# Reshaping a nanobody against the gastric inhibitory polypeptide receptor

The target was the gastric inhibitory polypeptide receptor: MGSSHHHHHHSDYKDDDDKHMETGSKGQTAGELYQRWERYRRECQETLAAAEPPSGLACNGSFDMYVCWDYAAPNATARASCPWYLPWHHHVAAGFVLRQCGSDGQWGLWRDHTQCENPEKNEAFLDQRLILERLQ

The starting nanobody, numbered sequentially along its chain, was: QVKLQESGGGLVQPGESLTLSCAVSVRNFSNVPVGWYRQAPGKQREMVASIGFGGDTNYLDSVKGRFTVSRDNTKNTVKLQMNSLKPEDTAIYYCNAPVFTEFSFEDYWGQGTQVTVSS

Folding the sequences together gives this model.
Amino acid sequence: MGSSHHHHHHSDYKDDDDKHMETGSKGQTAGELYQRWERYRRECQETLAAAEPPSGLACNGSFDMYVCWDYAAPNATARASCPWYLPWHHHVAAGFVLRQCGSDGQWGLWRDHTQCENPEKNEAFLDQRLILERLQ
Amino acid sequence: QVKLQESGGGLVQPGESLTLSCAVSVRNFSNVPVGWYRQAPGKQREMVASIGFGGDTNYLDSVKGRFTVSRDNTKNTVKLQMNSLKPEDTAIYYCNAPVFTEFSFEDYWGQGTQVTVSS
């Protein structure tokens, strides 16, 4: 397996294309990520099917291909917890996806999932950017 | 680079059928779920159908029994068969794929294809 310790040959062996080159490859395959995604989607749909629709105007509960939204109050920013299927969920468990529910009970076009992104890549990217800025 | 491209839209009469196609250029296509959305003028975009890992499908209630989503993992395509079309099905239809990197979620959309069901 490739690692930060100079060992480029870790594997369960090996070799290793999924481990070194694939999206979602930090100890998991893309297939494992999408299997968890599918379980999350099914749980979302079951939860929404069991929920009582609100009696008044609301944005509809739905799965938006990324995260599960409960019914939401109009004219407000709705929150949904970062989805548990993310490989880095333990870094972002307290974070939220944000979305606007309009005064007409329709979801806005905007969705902000920045709190649910893997902070390890962002930290490495920011460190590199700060180094470049200091050299100027 | 991830790219989605819809085709197959057009003008039809009520009761007719159309087949939409989405060509998806993405790594590990067979694992990536694909959704079909539609947006009528003045309305919000709504999910119509999706097909996920293992071929699991989901449909908007108003299209169940009329629409069928399918995928061909050898051609990297997803199709939406739309039967018994009604005027209320008039919309721009988009395909969408959630694609995850090591660090983030990316939401990819096609440019859309117009479906018009006229009186």

Every structure and effect on binding described here came from computation, not experiment.

## The aromatic residues of CDR3

The first design changed phenylalanine 100 to histidine in the binder's CDR3, where the ring had nestled among target Leu33, Tyr34, Trp37, Tyr66, Tyr85 and Leu86. With this substitution, the binder was expected to bind less tightly. Histidine hydrogen-bonded to target Tyr85 but kept little of the packing, suggesting that this greasy pocket preferred a larger, less polar ring. The starting nanobody remained the template, the best design so far, which only a predicted improvement could replace.

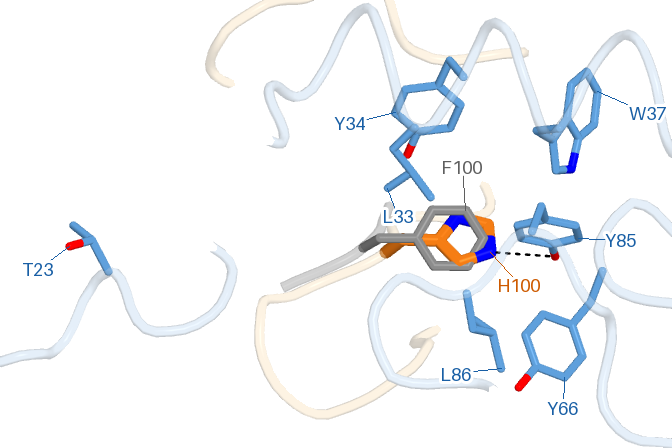
Phenylalanine 100 (gray) to histidine (orange), with target residues including Leu33, Tyr34 and Tyr85 in blue. Here and below, any dashes link polar atoms that lie close in one sampled model; a bond that most other predictions lack is treated as absent in the text.

Phenylalanine 103 to tyrosine altered a CDR3 ring that lay against target Asn118, Glu120 and Lys121. The binder bearing it performed like the template in the predictions and was set aside. Packing narrowed to target Lys121, but the backbone hydrogen bond to Asn118 survived and perhaps mattered more.

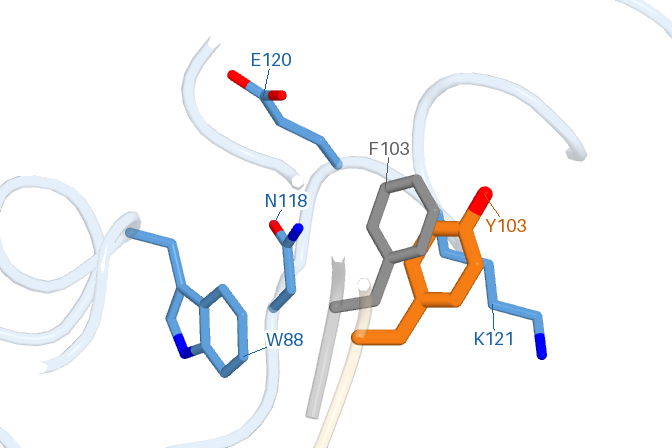
Phenylalanine 103 to tyrosine, with target Asn118, Glu120 and Lys121.

Proline 98 to valine, phenylalanine 100 to asparagine and threonine 101 to methionine came together in CDR3. The proline had touched target Tyr34, Trp37 and Met65, the phenylalanine had filled the pocket, and the threonine had grazed target Trp88. Predicted binding trailed that of the template. The binder shifted, with Val98 touching only target Met65, Asn100 losing most pocket contacts and Met101 finding no steady partner. Lost hydrophobic packing was a plausible cause, though no substitution was isolated.

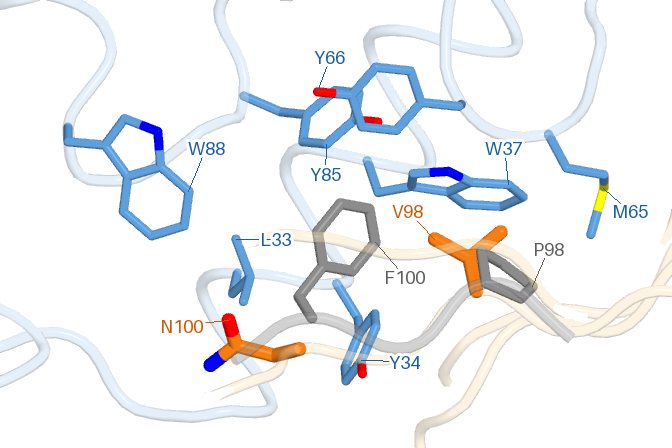
Phenylalanine 100 to asparagine and proline 98 to valine, with target Leu33, Tyr34, Trp37 and Met65.

The next design combined asparagine 28 to arginine and proline 33 to isoleucine in CDR1 with phenylalanine 100 to isoleucine in the pocket. The asparagine had lacked a steady partner, while the proline had rested on target Tyr34 and Trp37. Computed binding suffered. Ile33 kept those contacts and Arg28 only brushed the target, but Ile100 lost its hold on target Tyr34, Trp37, Tyr66 and Leu86 while reaching Trp88. A branched chain may have been a poor replacement for a flat ring.

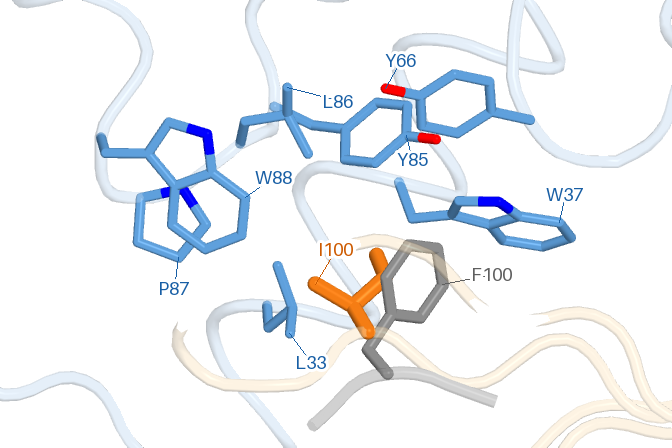
Phenylalanine 100 to isoleucine, with target Leu33, Tyr85 and Trp88.

## The target helix and the loops around it

Asparagine 31 to tyrosine in CDR1 accompanied glycine 52 to alanine in CDR2 and asparagine 96 to leucine in CDR3. The old residues had, respectively, leaned on target Tyr34 and skimmed Glu38 and Met65. This variant showed improved predicted binding and became the template. Tyr31 spread across Ala30, Gly31 and Tyr34 of the target helix, Leu96 settled against target Met65, and Ala52 made only light contact. Better coverage of nonpolar surface probably helped, but the credit belonged to the set.

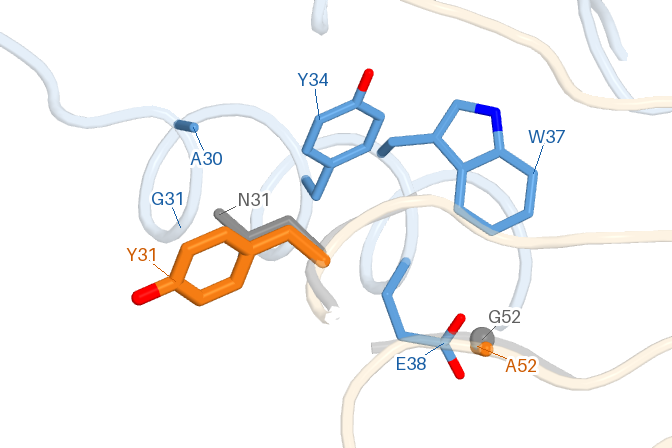
Asparagine 31 to tyrosine and glycine 52 to alanine, with target Ala30, Gly31, Tyr34 and Glu38.

Serine 104 to glycine removed a CDR3 side chain that only grazed target Trp88. The variant was a weaker predicted binder than the template. Glycine kept that faint contact, but the binder shifted and its framework Gln44 lost a hydrogen bond to target Gln106. Glycine's flexibility may have loosened the loop.

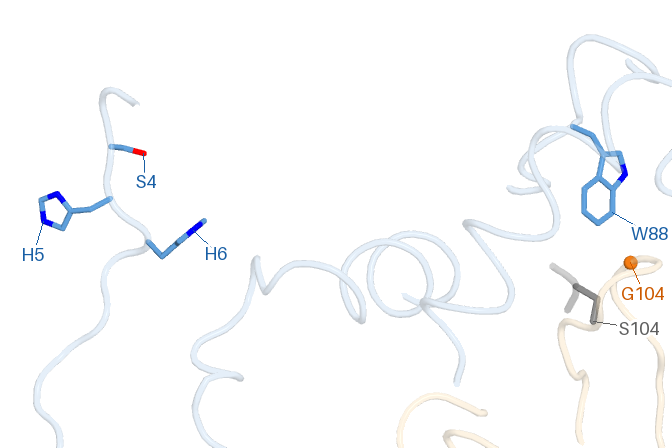
Serine 104 to glycine, with target Trp88.

Valine 32 to isoleucine enlarged a CDR1 residue resting on target Tyr34. With it, the binder was expected to bind less tightly. Isoleucine found no new partner, and neighboring Tyr31 slipped off target Ala30. The extra bulk seemed to nudge the binder into a less favorable position.

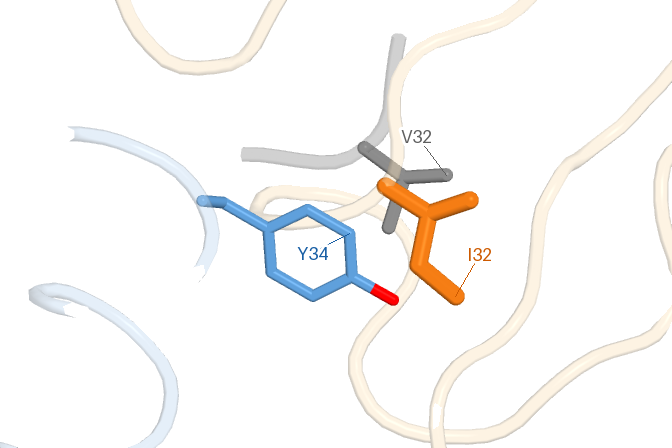
Valine 32 to isoleucine, with target Tyr34.

Tyrosine 31 to leucine replaced the CDR1 ring covering target Ala30, Gly31 and Tyr34. The resulting binder underperformed the template in the predictions. Leucine reached only target Tyr34. Small residues such as alanine and glycine leave a flat patch on a helix, which a broad ring probably covered better.

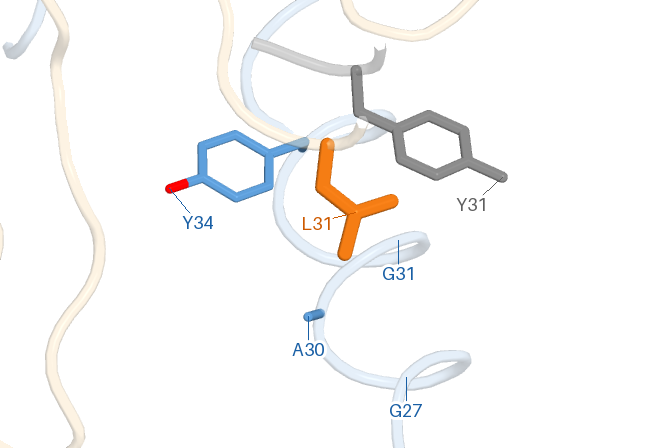
Tyrosine 31 to leucine, with target Ala30, Gly31 and Tyr34.

Proline 33 to phenylalanine changed the CDR1 residue lying against target Tyr34 and Trp37. Modelled binding surpassed that of the template, and this design took its place. Phe33 spanned target Trp37, Arg41 and Met65. Bridging the helix and the nearby loop with one ring apparently outweighed the loss of framework contacts from binder Tyr37 and Gln44.

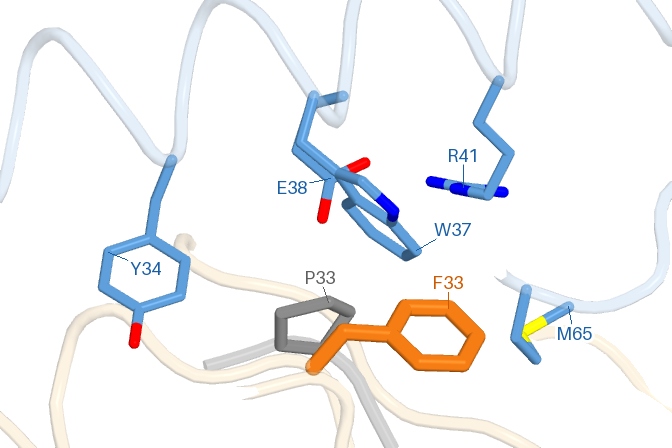
Proline 33 to phenylalanine, with target Trp37, Arg41 and Met65.

## The surface around target Trp37 and Trp88

Phenylalanine 105 to proline replaced a CDR3 ring surrounded by target Trp37, Tyr66, Tyr85, Leu86 and Trp88. Predicted binding suffered greatly. Proline touched only target Tyr66. It probably left much of this aromatic hollow empty, and may also have constrained the loop's backbone.

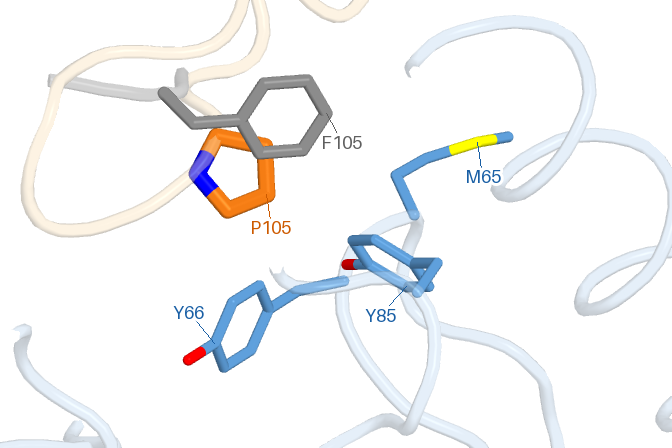
Phenylalanine 105 to proline, with the old binder laid onto the new pose beside target Met65, Tyr66 and Tyr85.

Serine 104 to glycine was tried on the Phe33 template, where the serine still skimmed target Trp88. The variant showed sharply reduced computed binding. The local contact persisted, but binder Phe100 lost target Tyr85, and binder Glu106 lost its hydrogen bond to target His113. Serine seemed to matter by positioning its neighbors.

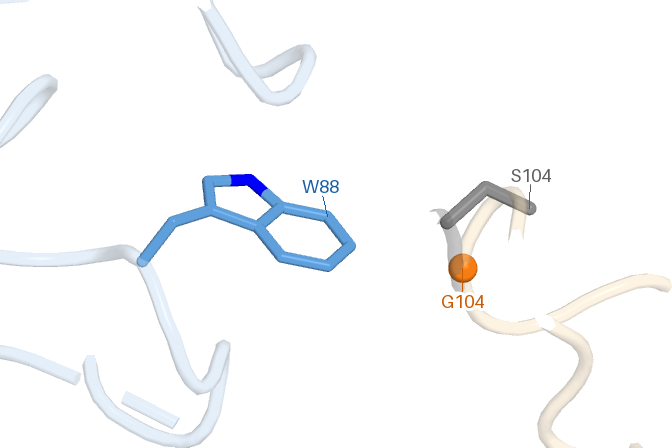
Serine 104 to glycine, beside target Trp88.

Valine 32 to isoleucine, at the CDR1 contact with target Tyr34, was also tried on this template. The variant was no different in predicted binding and was not kept. Isoleucine held the same contact, while binder Asp107 lost its salt bridge to target Arg111. The cost of an added methyl group evidently depended on the surrounding sequence.

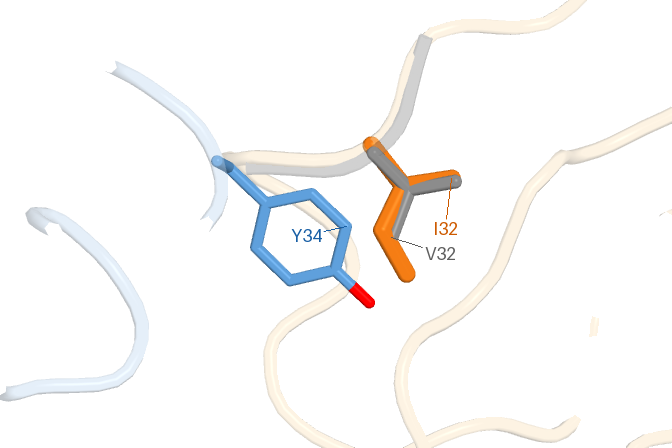
Valine 32 to isoleucine, beside target Tyr34.

Phenylalanine 33 to asparagine was combined with leucine 96 to isoleucine and glutamate 106 to aspartate. The ring had bridged target Trp37, Arg41 and Met65, while the CDR3 leucine and glutamate had touched target Met65 and His113, respectively. With these substitutions, the binder was expected to bind far less tightly. Ile96 kept its packing and Asp106 its hydrogen bond, but Asn33 scarcely reached the helix, making the missing ring the likeliest cause.

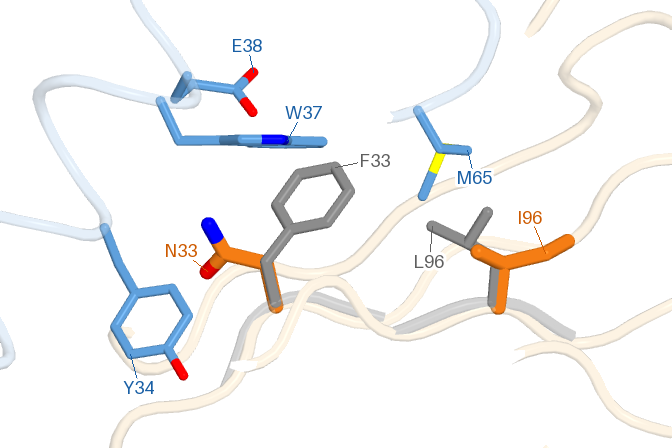
Phenylalanine 33 to asparagine and leucine 96 to isoleucine, with the old binder laid onto the new pose beside target Trp37 and Met65.

Phenylalanine 33 to alanine changed that bridging residue alone. The binder bearing it fell far short of the template in the predictions. Alanine retained target Trp37 but lost Arg41 and Met65, and a new salt bridge from binder Asp56 to target Arg41 did not compensate. The ring's reach appeared to be what counted.

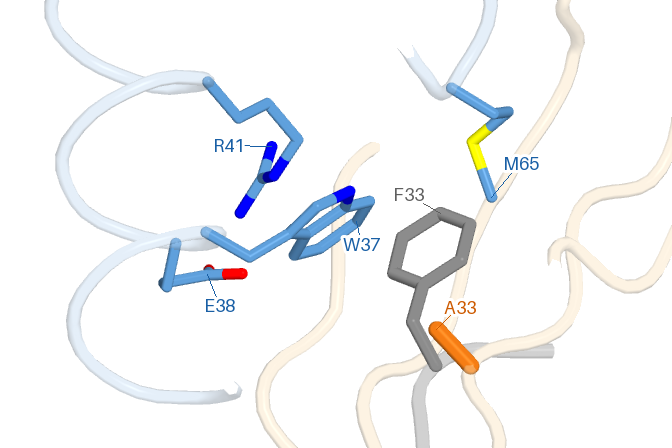
Phenylalanine 33 to alanine, with target Trp37, Arg41 and Met65.

## The pocket and the rim of the interface

Asparagine 28 to serine, phenylalanine 100 to tyrosine and aspartate 107 to serine formed one design. The asparagine had touched target Ala30, the ring had occupied the pocket, and the aspartate had paired with target Arg111. Predicted binding resembled that of the template, which stayed. Both serines made only glancing contact, while Tyr100 kept most of the packing and hydrogen-bonded to the backbone of target Leu33 and Tyr85. Those bonds may have offset the lost salt bridge, or each change may have mattered little.

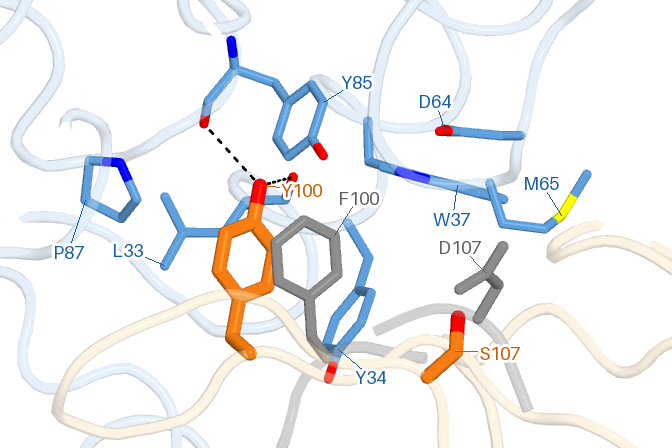
Phenylalanine 100 to tyrosine and aspartate 107 to serine, with target Leu33, Tyr34, Met65 and Tyr85.

Phenylalanine 53 to glycine removed a CDR2 ring that brushed target Gln35 and Glu38. Computed binding improved, and this design became the template. Glycine grazed target Glu38, and nothing changed elsewhere, so the contacts did not explain the gain. A greasy ring may have been ill suited to this polar edge.

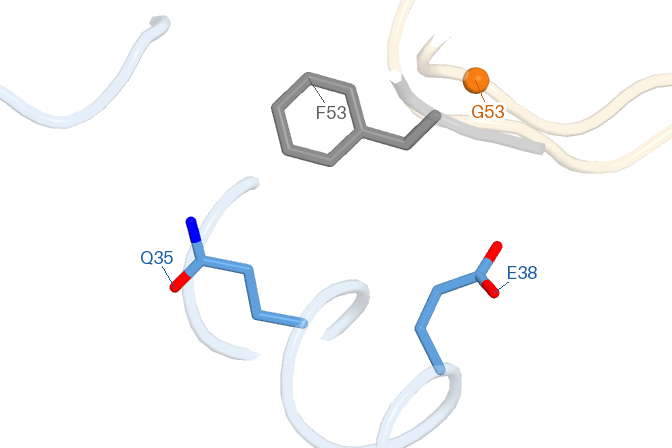
Phenylalanine 53 to glycine, with target Gln35 and Glu38.

Serine 104 to glycine was then made on the Gly53 template, where the serine lightly touched target Trp88 and Lys121. The variant showed greatly reduced predicted binding. Binder Phe100 lost target Tyr85, and binder Phe103 lost its backbone hydrogen bond to target Asn118, again suggesting that serine helped shape CDR3.

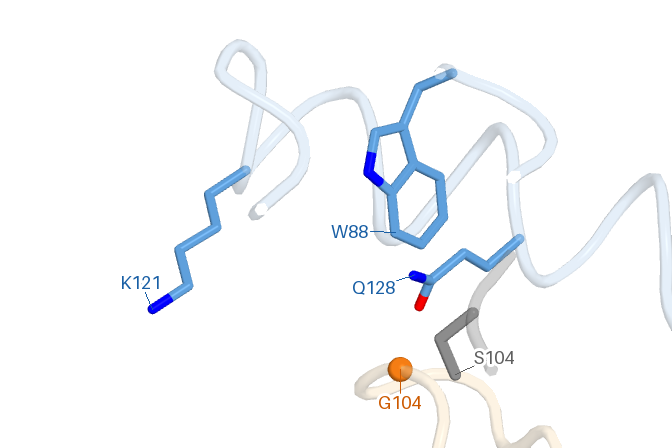
Serine 104 to glycine, with target Trp88 and Lys121.

Valine 32 to phenylalanine placed a ring at the CDR1 contact with target Tyr34. The variant was a much weaker predicted binder than the template. The ring gained no new partner, and the binder shifted, separating its Asn28 from target Ala30 and its Met47 from target Met65. The position probably had little room to spare.

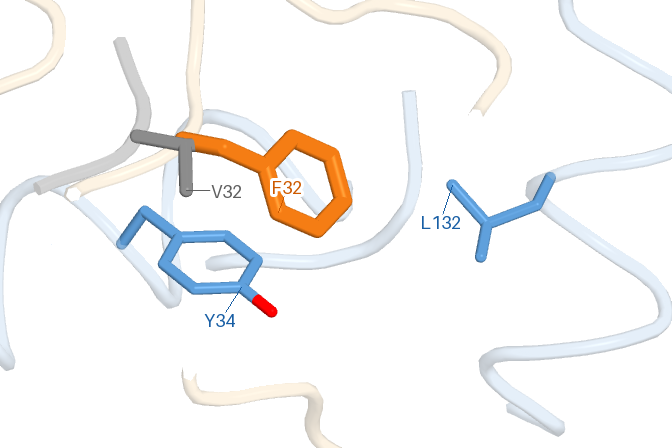
Valine 32 to phenylalanine, with target Tyr34 and Leu132.

## The interface as a whole

The best design carried Tyr31, Phe33, Ala52, Gly53 and Leu96, and was predicted to bind far better than the starting nanobody, with a confidently modelled interface. Its sequence was: QVKLQESGGGLVQPGESLTLSCAVSVRNFSYVFVGWYRQAPGKQREMVASIAGGGDTNYLDSVKGRFTVSRDNTKNTVKLQMNSLKPEDTAIYYCLAPVFTEFSFEDYWGQGTQVTVSS

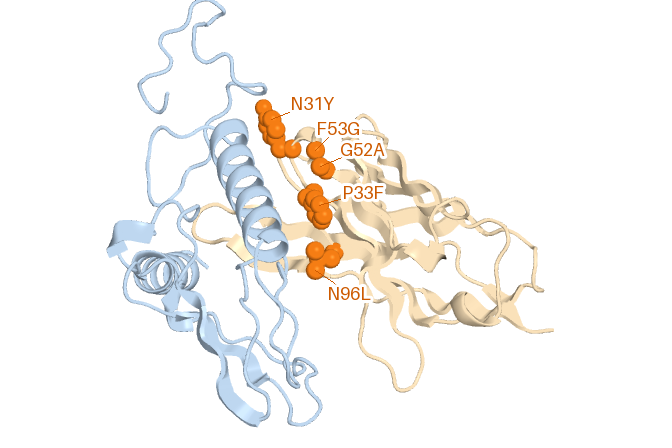
The final complex, with the target pale blue, the binder pale orange and the substituted side chains as orange spheres.

The predictions favored broad aromatic side chains on the target's nonpolar surface. In CDR1, that meant tyrosine at 31 over target Ala30, Gly31 and Tyr34, and phenylalanine at 33 across target Trp37, Arg41 and Met65. In CDR3, it meant phenylalanine at 105 in the hollow between target Trp37 and Trp88, and phenylalanine, or possibly tyrosine, at 100 against target Leu33, Tyr34 and Tyr85. Leucine at 96 appeared to suit target Met65, though it was never tested alone.

Elsewhere the predictions favored modest size: valine at binder position 32, glycine at 53 and serine at 104. They disfavored smaller replacements for the rings at 31, 33, 100 and 105, a ring at 32, and glycine at 104, where even a residue that hardly met the target seemed to hold the loop in shape.